An arginine in a loop of the bacterial UPF0235 protein A2521_10465 lay beside a helical surface that mixed hydrophobic and charged residues. This site was the target of a nanobody (VHH), whose residues are numbered sequentially here, rather than by an antibody scheme. All structures and effects on binding were computed, not measured.

Target sequence: MKTANAGDLPASCLVEQQDGTLSLTVHVQPRASRTRLCGLHGNAVKLGITAPPLDGRANDMVIEFLARLFRLPKSALTIKTGHQSRAKILTIRTLSLQEAAGILELALRK

Starting nanobody: QVQLQESGGGLVQAGGSLRLSCAASGSISSDDLMGWYRQAPGKQREFVAISLDGNSYWAGSVKGRFTISRDNAKNTVYLQMNSLEPEDTAVYYCNVKTPDGSYWGQGTQVTVSA

Structure prediction before any mutation:
């Protein structure tokens, strides 16, 4: 896929909060063959993970993958909502909105 | 473990061009995220451009005027700045993000006069 959603991230997918942190909306697709970004799902980034759904290992895998993607320590990411849901919202610290959007858009083009 | 050295800054008239270089020492992978940021007096440091895996992304304020490029053999990232405007005046910083951490250069001053 040559171009996937470059410059077209949904407005609610990645949002800067009043305290300067970012909110990222993720839709988790469990039992994938490998952990990877799978495009967009509505207003969320679709993330495939290899773990079974809806447990602590799934949450750890989401955090580990996204920390690696954004080149941040895992402590910079936390799950704000959706610990027991495929629909998750994460808080990302120490990253600007434009920087995060750029990293996501470049990653989605792969 | 990564050291960065920026160069190429200076004084230029509006409409002019400058090319910044950032040479990295230490272990840099082609998968590491390299980029440019800038800080104008009295303002927060802001994102300018990033390069990853041969692809690039720019802040809206510099789109069409700045080009980021990367020479992996030399561990160097470049910022070509064209059609410079006085609001581009800032200290420009190189940044590399690796699994080990985020590394910054000391910065290079770019001053654009009317």
């Amino acid at each position: 896929m040559k171009t996937a959603n470059a410059g077209d991230l949904p407005a609610s997918c990645l949002v800067e909060q009043q305290d300067g942190t970012l909110s990222l909306t993720v839709h988790v697709q469990p039992r994938a063959s490998r952990t990877r970004l799978c495009g967009l799902h509505g207003n969320a980034v679709k993330l495939g993970i290899t773990a079974p759904p809806l447990d602590g290992r799934a949450n750890d895998m989401v955090i580990e993958f996204l920390a690696r993607l954004f080149r941040l320590p895992k402590s910079a990411l936390t799950i704000k909502t959706g610990h027991q849901s495929r629909a998750k919202i994460l808080t990302i610290r120490t990253l600007s909105l434009q920087e995060a959007a750029g990293i996501l858009e470049l990653a989605l083009r792969k | 473990q990564v050291q960065l050295q920026e160069s190429g800054g200076g004084l230029v008239q509006a409409g002019g061009s400058l090319r910044l270089s950032c040479a990295a020492s230490g272990s840099i992978s082609s998968d590491d995220l390299m980029g440019w940021y800038r800080q104008a007096p009295g303002k927060q440091r802001e994102f300018v451009a990033i390069s990853l895996d041969g692809n690039s992304y720019w802040a809206g304020s510099v789109k069409g005027r700045f080009t980021i490029s990367r020479d992996n053999a030399k561990n160097t990232v470049y910022l070509q700045m064209n059609s410079l405007e006085p609001e581009d005046t800032a200290v420009y910083y190189c940044n590399v993000k690796t699994p080990d951490g985020s590394y910054w250069g000391q910065g290079t001053q770019v001053t654009v006069s009317a």

In the starting model, that arginine, target R71, met nanobody D31 and K97. The nanobody's CDR2 loop covered the target helix bearing G102, I103 and L106, while framework residues Y37 and F47 lay against target E99. Each design was made from, and compared with, the best so far, called the working design. Mutations always refer to the nanobody.

## Design 1: L33→M/D53→T

L33 in CDR1 rested against target I103, and D53 in CDR2 formed a salt bridge with target K110. Predicted affinity following L33→M/D53→T was lower, and the pair was dropped. No reliable pose emerged, so neither the more flexible methionine nor the lost charge could be singled out.

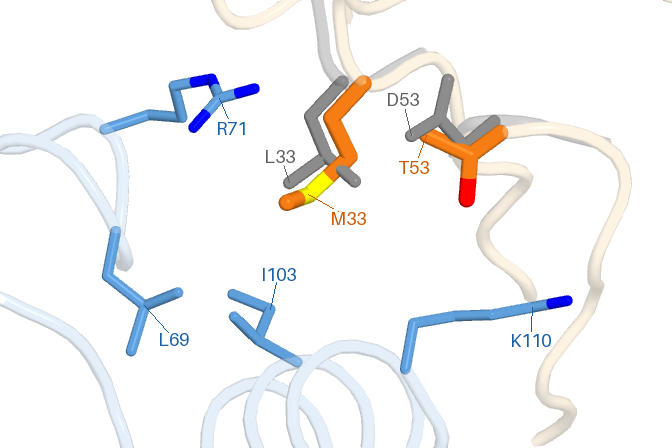
L33→M/D53→T near target L69, R71, I103 and K110, with old side chains gray, new ones orange and target residues blue. These views use one predicted model apiece and draw its polar contacts as dashes; the text follows the consensus of the predictions, so the two can differ.

## Design 2: L33→G/D53→L

The same contacts, with target I103 and K110, were at stake in L33→G/D53→L. In predicted binding the variant was impaired, and it was discarded. Its placement was uncertain, though glycine offers no side chain for packing and leucine cannot pair with a lysine's charge.

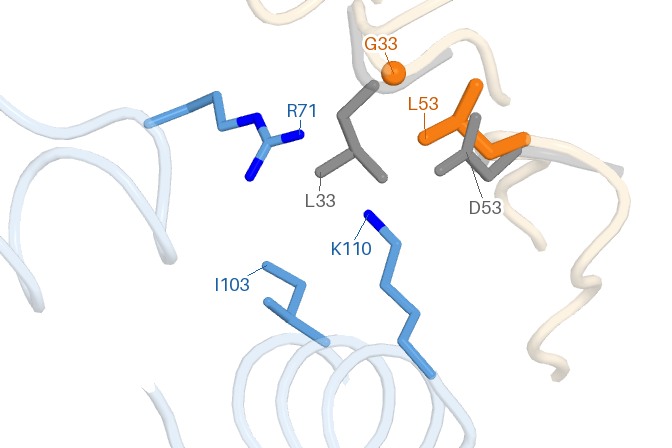
L33→G/D53→L laid onto the earlier pose, with target R71, I103 and K110.

## Design 3: L52→W/D53→G

This design replaced L52, which touched target L106, together with D53, the partner of target K110. The complex was predicted to be about as tight as before, and the working design stood. The pose was unreliable, but the result cautioned against treating the D53 salt bridge as indispensable.

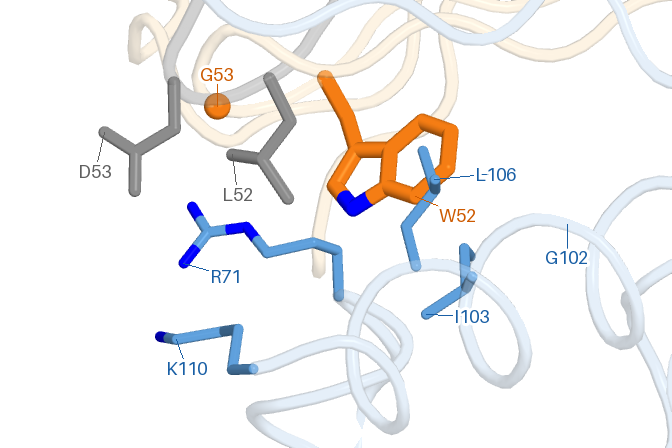
L52→W/D53→G near target R71, I103, L106 and K110.

## Design 4: Y57→R

Y57 in CDR2 lay across target G102, E105 and L106. In the Y57→R variant the modelled interaction was weakened, and tyrosine was retained. No dependable pose was obtained; plausibly, a flat ring covers the helix surface exposed at a glycine better than a flexible, charged chain does.

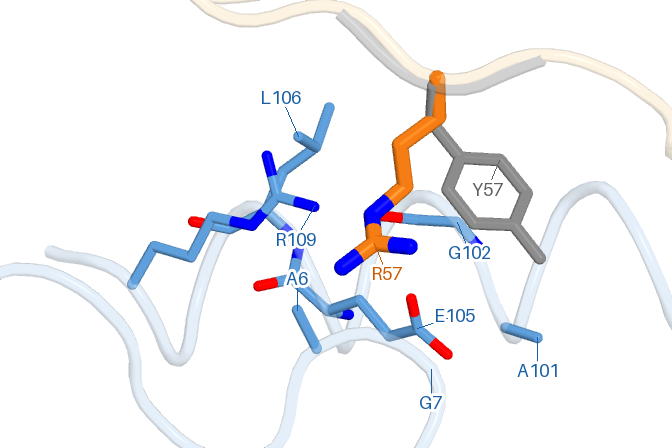
Y57→R laid onto the earlier pose, with target G102, E105, L106 and R109.

## Design 5: D53→E/T98→S

D53 paired with target K110, whereas T98 in CDR3 only grazed target R71. These mutations left predicted binding essentially as it was and were not adopted. E53 kept the salt bridge and S98 remained marginal, as expected of conservative substitutions.

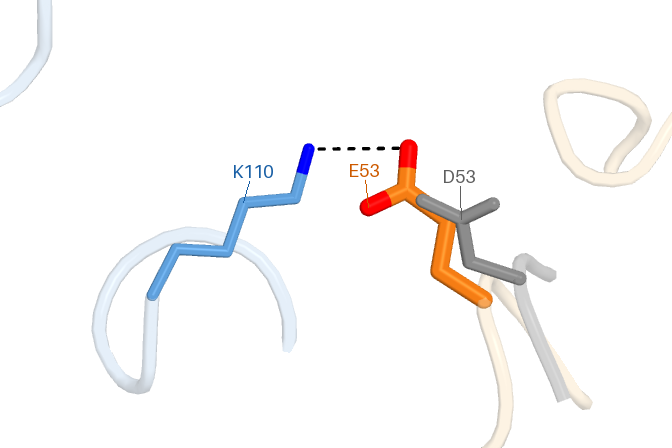
D53→E beside target K110.

## Design 6: N55→L/P99→L

N55 in CDR2 brushed target L106, and P99 in CDR3 had no lasting contact. Introducing N55→L/P99→L raised the predicted affinity, and this became the working design. L55 now lay against target R109 and L99 against target R68. Arginine has a hydrocarbon stem that leucine can cover, so either or both may have contributed.

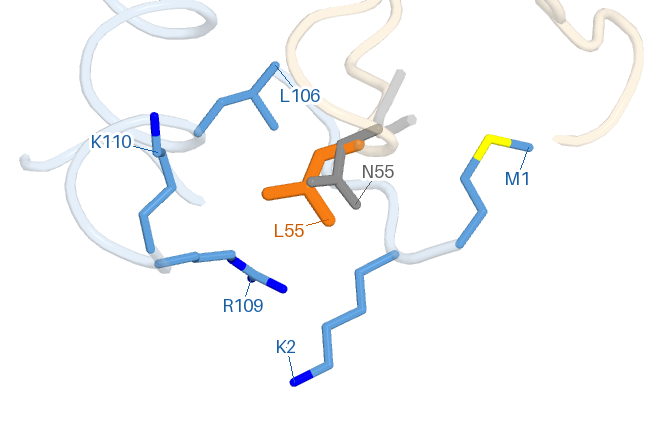
N55→L among target M1, K2, L106, R109 and K110.

## Design 7: L55→I/K97→A

L55 contacted target R109, while K97 in CDR3 leaned on target R71 and formed a salt bridge with target E99. Computed affinity following L55→I/K97→A was far lower, and both were rejected. No pose could be trusted. Removing the lysine seemed the more drastic change, but it was never tested alone.

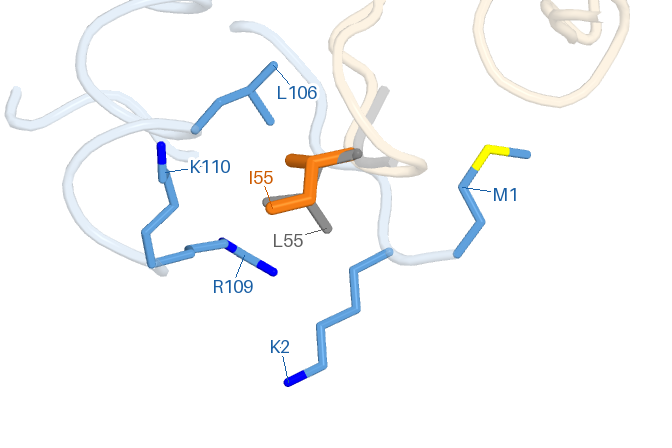
L55→I laid onto the earlier pose, with target L106, R109 and K110.

## Design 8: G54→D

G54 in CDR2 made only glancing contact with target M1 and K2. In predicted binding the G54→D variant was greatly improved, and it was carried forward. D54 itself had no persistent partner, but nanobody L52 and L55 gained contact with target K110, while nanobody I50 lost target G102 and L106. The contacts did not fully explain the gain; aspartate may have restrained the loop or complemented the site's positive charge from a distance.

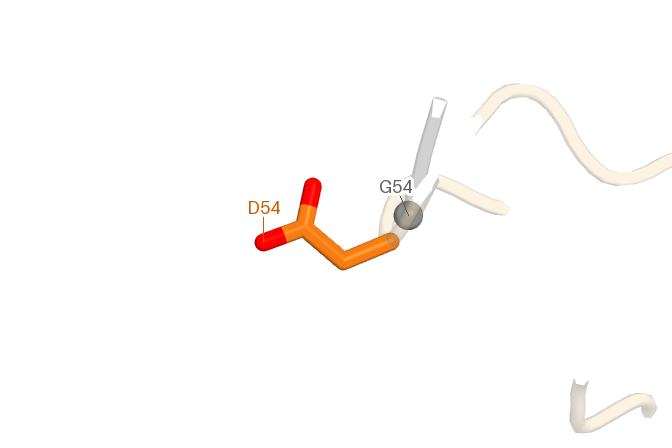
G54→D, with no target residue close enough to be drawn.

## Design 9: D31→L/S56→N

D31 in CDR1 made a backbone hydrogen bond to target R71 and, by now, a salt bridge with target K110. S56 in CDR2 had a backbone hydrogen bond to target R109. The D31→L/S56→N complex was predicted to be less tight and was set aside. L31 kept the backbone bond but lost the salt bridge, and N56 merely skimmed target L106 and R109. These polar losses apparently outweighed new contacts made by nanobody I50 and G60.

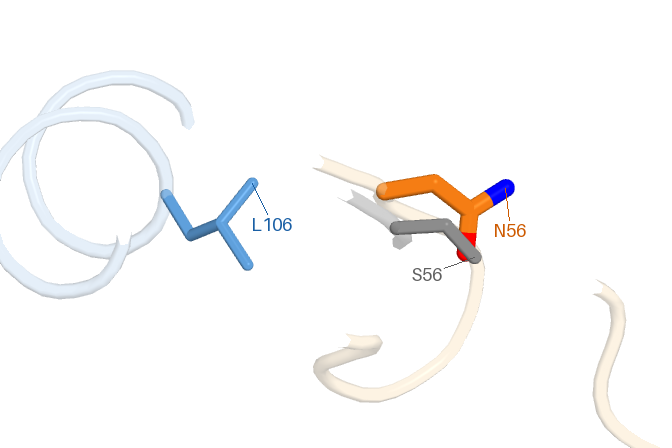
S56→N beside target L106.

## Design 10: Y57→V/L99→E

Y57 covered target G102, E105 and L106, and L99 rested on target R68. In the Y57→V/L99→E variant the modelled interaction was greatly weakened, and neither mutation was kept. Yet V57 retained those neighbors and added target A4, and E99 of the nanobody formed a salt bridge with target R68. The contacts alone did not account for the decline, although both mutations reduced the nonpolar surface available for burial.

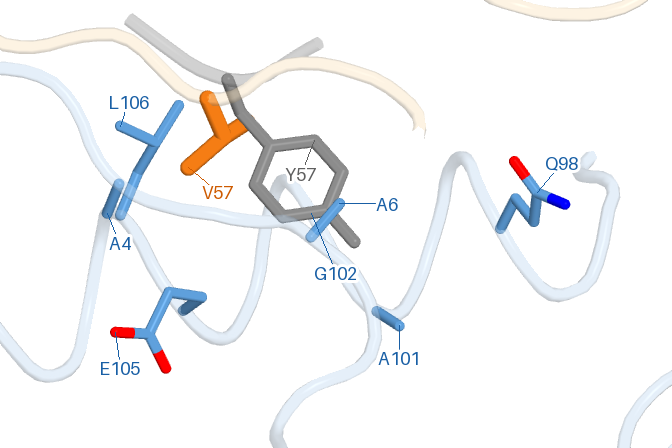
Y57→V near target A4, A6, G102, E105 and L106.

## Design 11: S56→T

S56→T added a methyl group to the residue that bonded through backbone to target R109. It left predicted binding about the same, so serine stayed. T56 lost the bond and lightly touched target K2, T3, A4 and L106. Nanobody D54 and W58 gained contacts with target K2 and N5, respectively, which perhaps compensated.

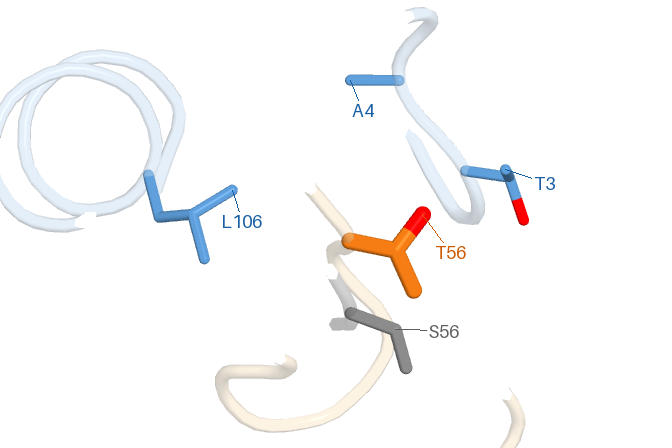
S56→T near target T3, A4 and L106.

## Design 12: L55→M/L99→S

L55 lay against target R109 and K110, and L99 against target R68. Introducing L55→M/L99→S lowered the predicted affinity, and both leucines were retained. M55 held its contacts and added target L106, but S99 had no steady partner, and nanobody L52 lost target K110. Uncovering target R68 was a plausible cause, though not an isolated one.

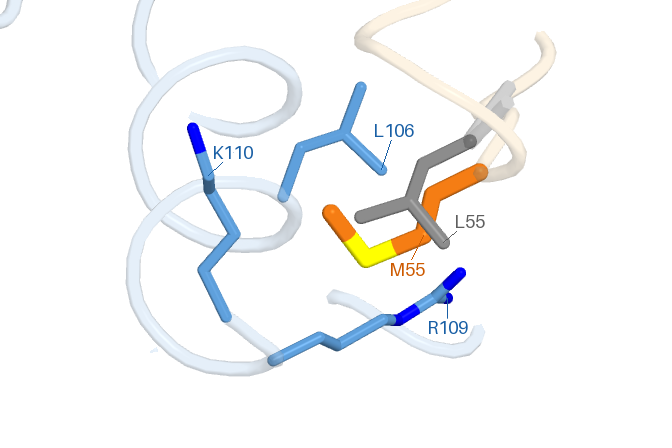
L55→M among target L106, R109 and K110.

## Design 13: D31→F/L99→H

This design replaced D31, which engaged target R71 and K110, and L99, the neighbor of target R68. Predicted affinity following D31→F/L99→H was much lower, and the design was abandoned. With no credible pose, the loss of an acid near basic residues and of a nonpolar contact remained only candidate explanations.

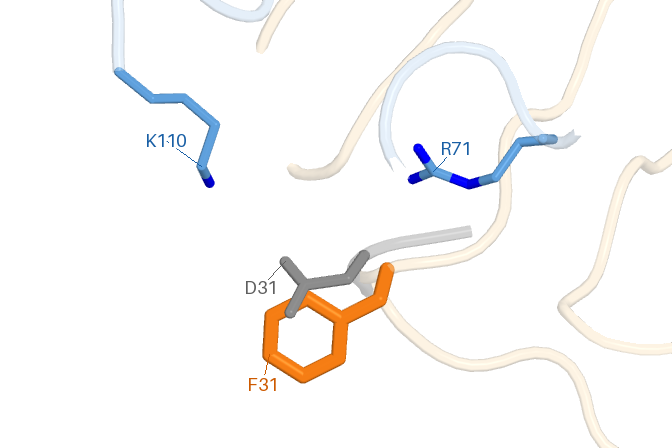
D31→F near target R71 and K110.

## Design 14: D31→P

Here D31, with its links to target R71 and K110, was mutated alone. In predicted binding the variant was severely impaired, and aspartate was kept. P31 preserved the backbone bond to target R71 but not the salt bridge, while nanobody L52 and L55 lost target K110 and R109, respectively. Every replacement at position 31 removed the charge and accompanied a decline, suggesting that the acid mattered, although proline may also have strained the loop.

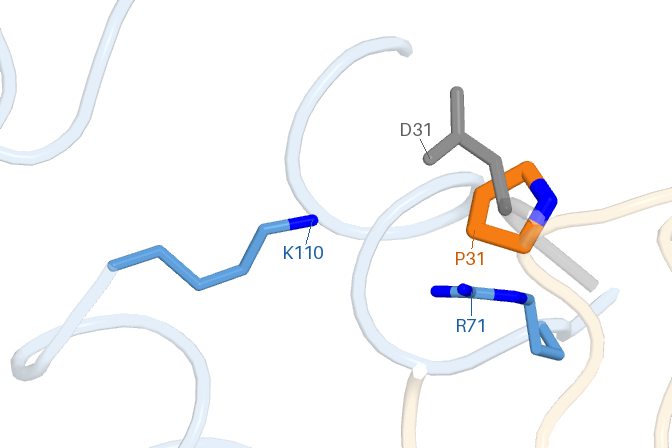
D31→P near target R71 and K110.

## Design 15: L33→I/L52→R

L33 touched target R71 and I103, and L52 touched target L106 and K110. The L33→I/L52→R complex was predicted to be tighter and became the working design. I33 kept the same partners, while R52 hydrogen-bonded to the backbone of target L69. This brought R52 close to the like charge of target R71, but nanobody D31 and D32 both gained salt bridges to that residue. The acids probably offset the repulsion, though the two mutations could not be credited separately.

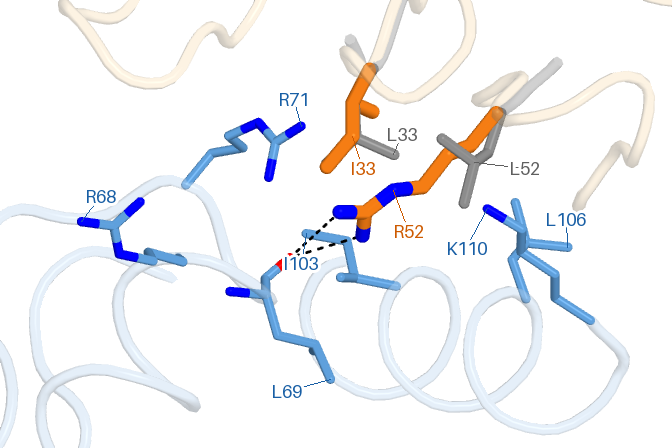
L33→I/L52→R among target L69, R71, I103, L106 and K110.

## Design 16: W58→Y

W58 in CDR2 had no stable contact with the target. In the W58→Y variant the modelled interaction was strengthened, and the mutation was adopted. Y58 settled against target T3, suggesting that the smaller ring fitted better beside the target's N-terminal segment.

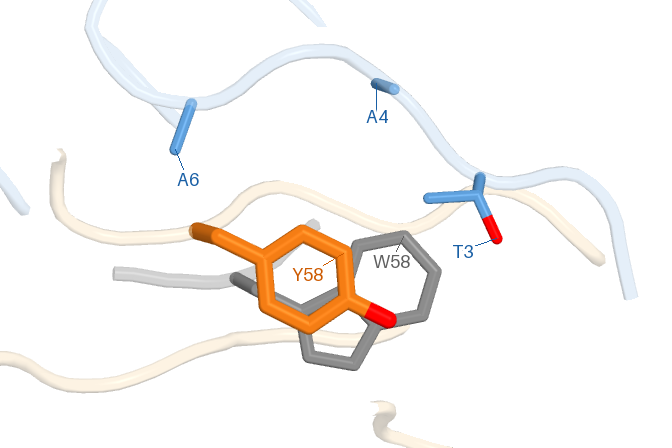
W58→Y near target T3, A4 and A6.

## Design 17: Y57→F/T98→K

Y57 now touched target A6, G102, E105 and L106, while T98 still only grazed target R71. Y57→F/T98→K reduced predicted binding and was not kept. F57 retained these contacts and added target A4 and N5, and K98 stayed peripheral. However, nanobody D32 lost its salt bridge to target R71, and nanobody R52 lost its bond to target L69 and approached the like charge of target K110. Either the added positive charge or the missing hydroxyl could have disturbed this network.

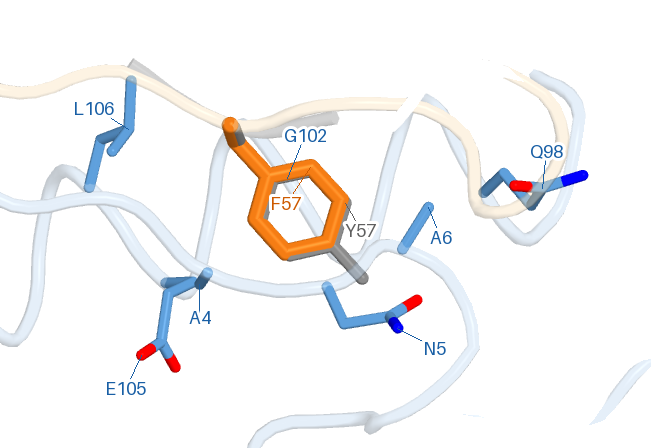
Y57→F near target A4, N5, A6, G102, E105 and L106.

## The final design and the site's preferences

Design 16 was the best overall, carrying L33→I/L52→R/G54→D/N55→L/W58→Y/P99→L. It was predicted to bind far better than the starting nanobody, and its interface was modelled with confidence.

Final sequence: QVQLQESGGGLVQAGGSLRLSCAASGSISSDDIMGWYRQAPGKQREFVAISRDDLSYYAGSVKGRFTISRDNAKNTVYLQMNSLEPEDTAVYYCNVKTLDGSYWGQGTQVTVSA

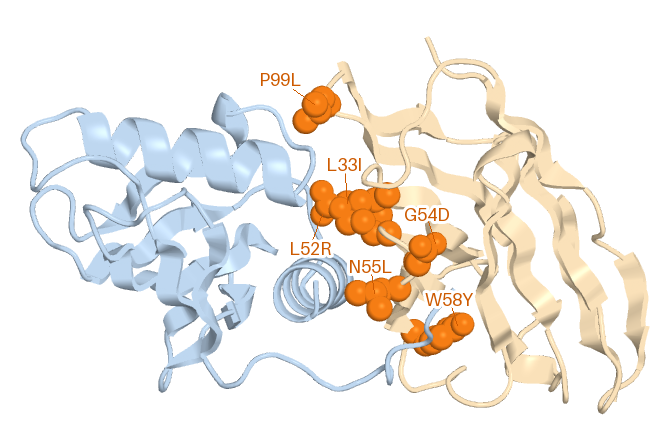
The final complex, with the target pale blue, the nanobody pale orange and side chains that differ from the start as orange spheres.

Around target R71, the predictions favored a polar network: nanobody acids at 31 and 32, arginine at 52 reaching the target backbone, and lysine at 97 pairing with target E99. They also favored aspartate at nanobody position 54, despite its lack of a direct partner. At 53, an acid paired with target K110 but was not shown to be essential.

Elsewhere, the predictions favored nonpolar and aromatic nanobody side chains: isoleucine at 33 against target I103, tyrosine at 57 over target G102 and L106, tyrosine at 58 beside target T3, and leucines at 55 and 99 against target R109 and R68. Nanobody Y37, F47 and I50 also supported the interface but were never varied. The predictions argued against removing the acid at 31 or replacing the tyrosine at 57 and, less certainly because those mutations came in pairs, against shortening K97 or placing a polar residue at nanobody position 99.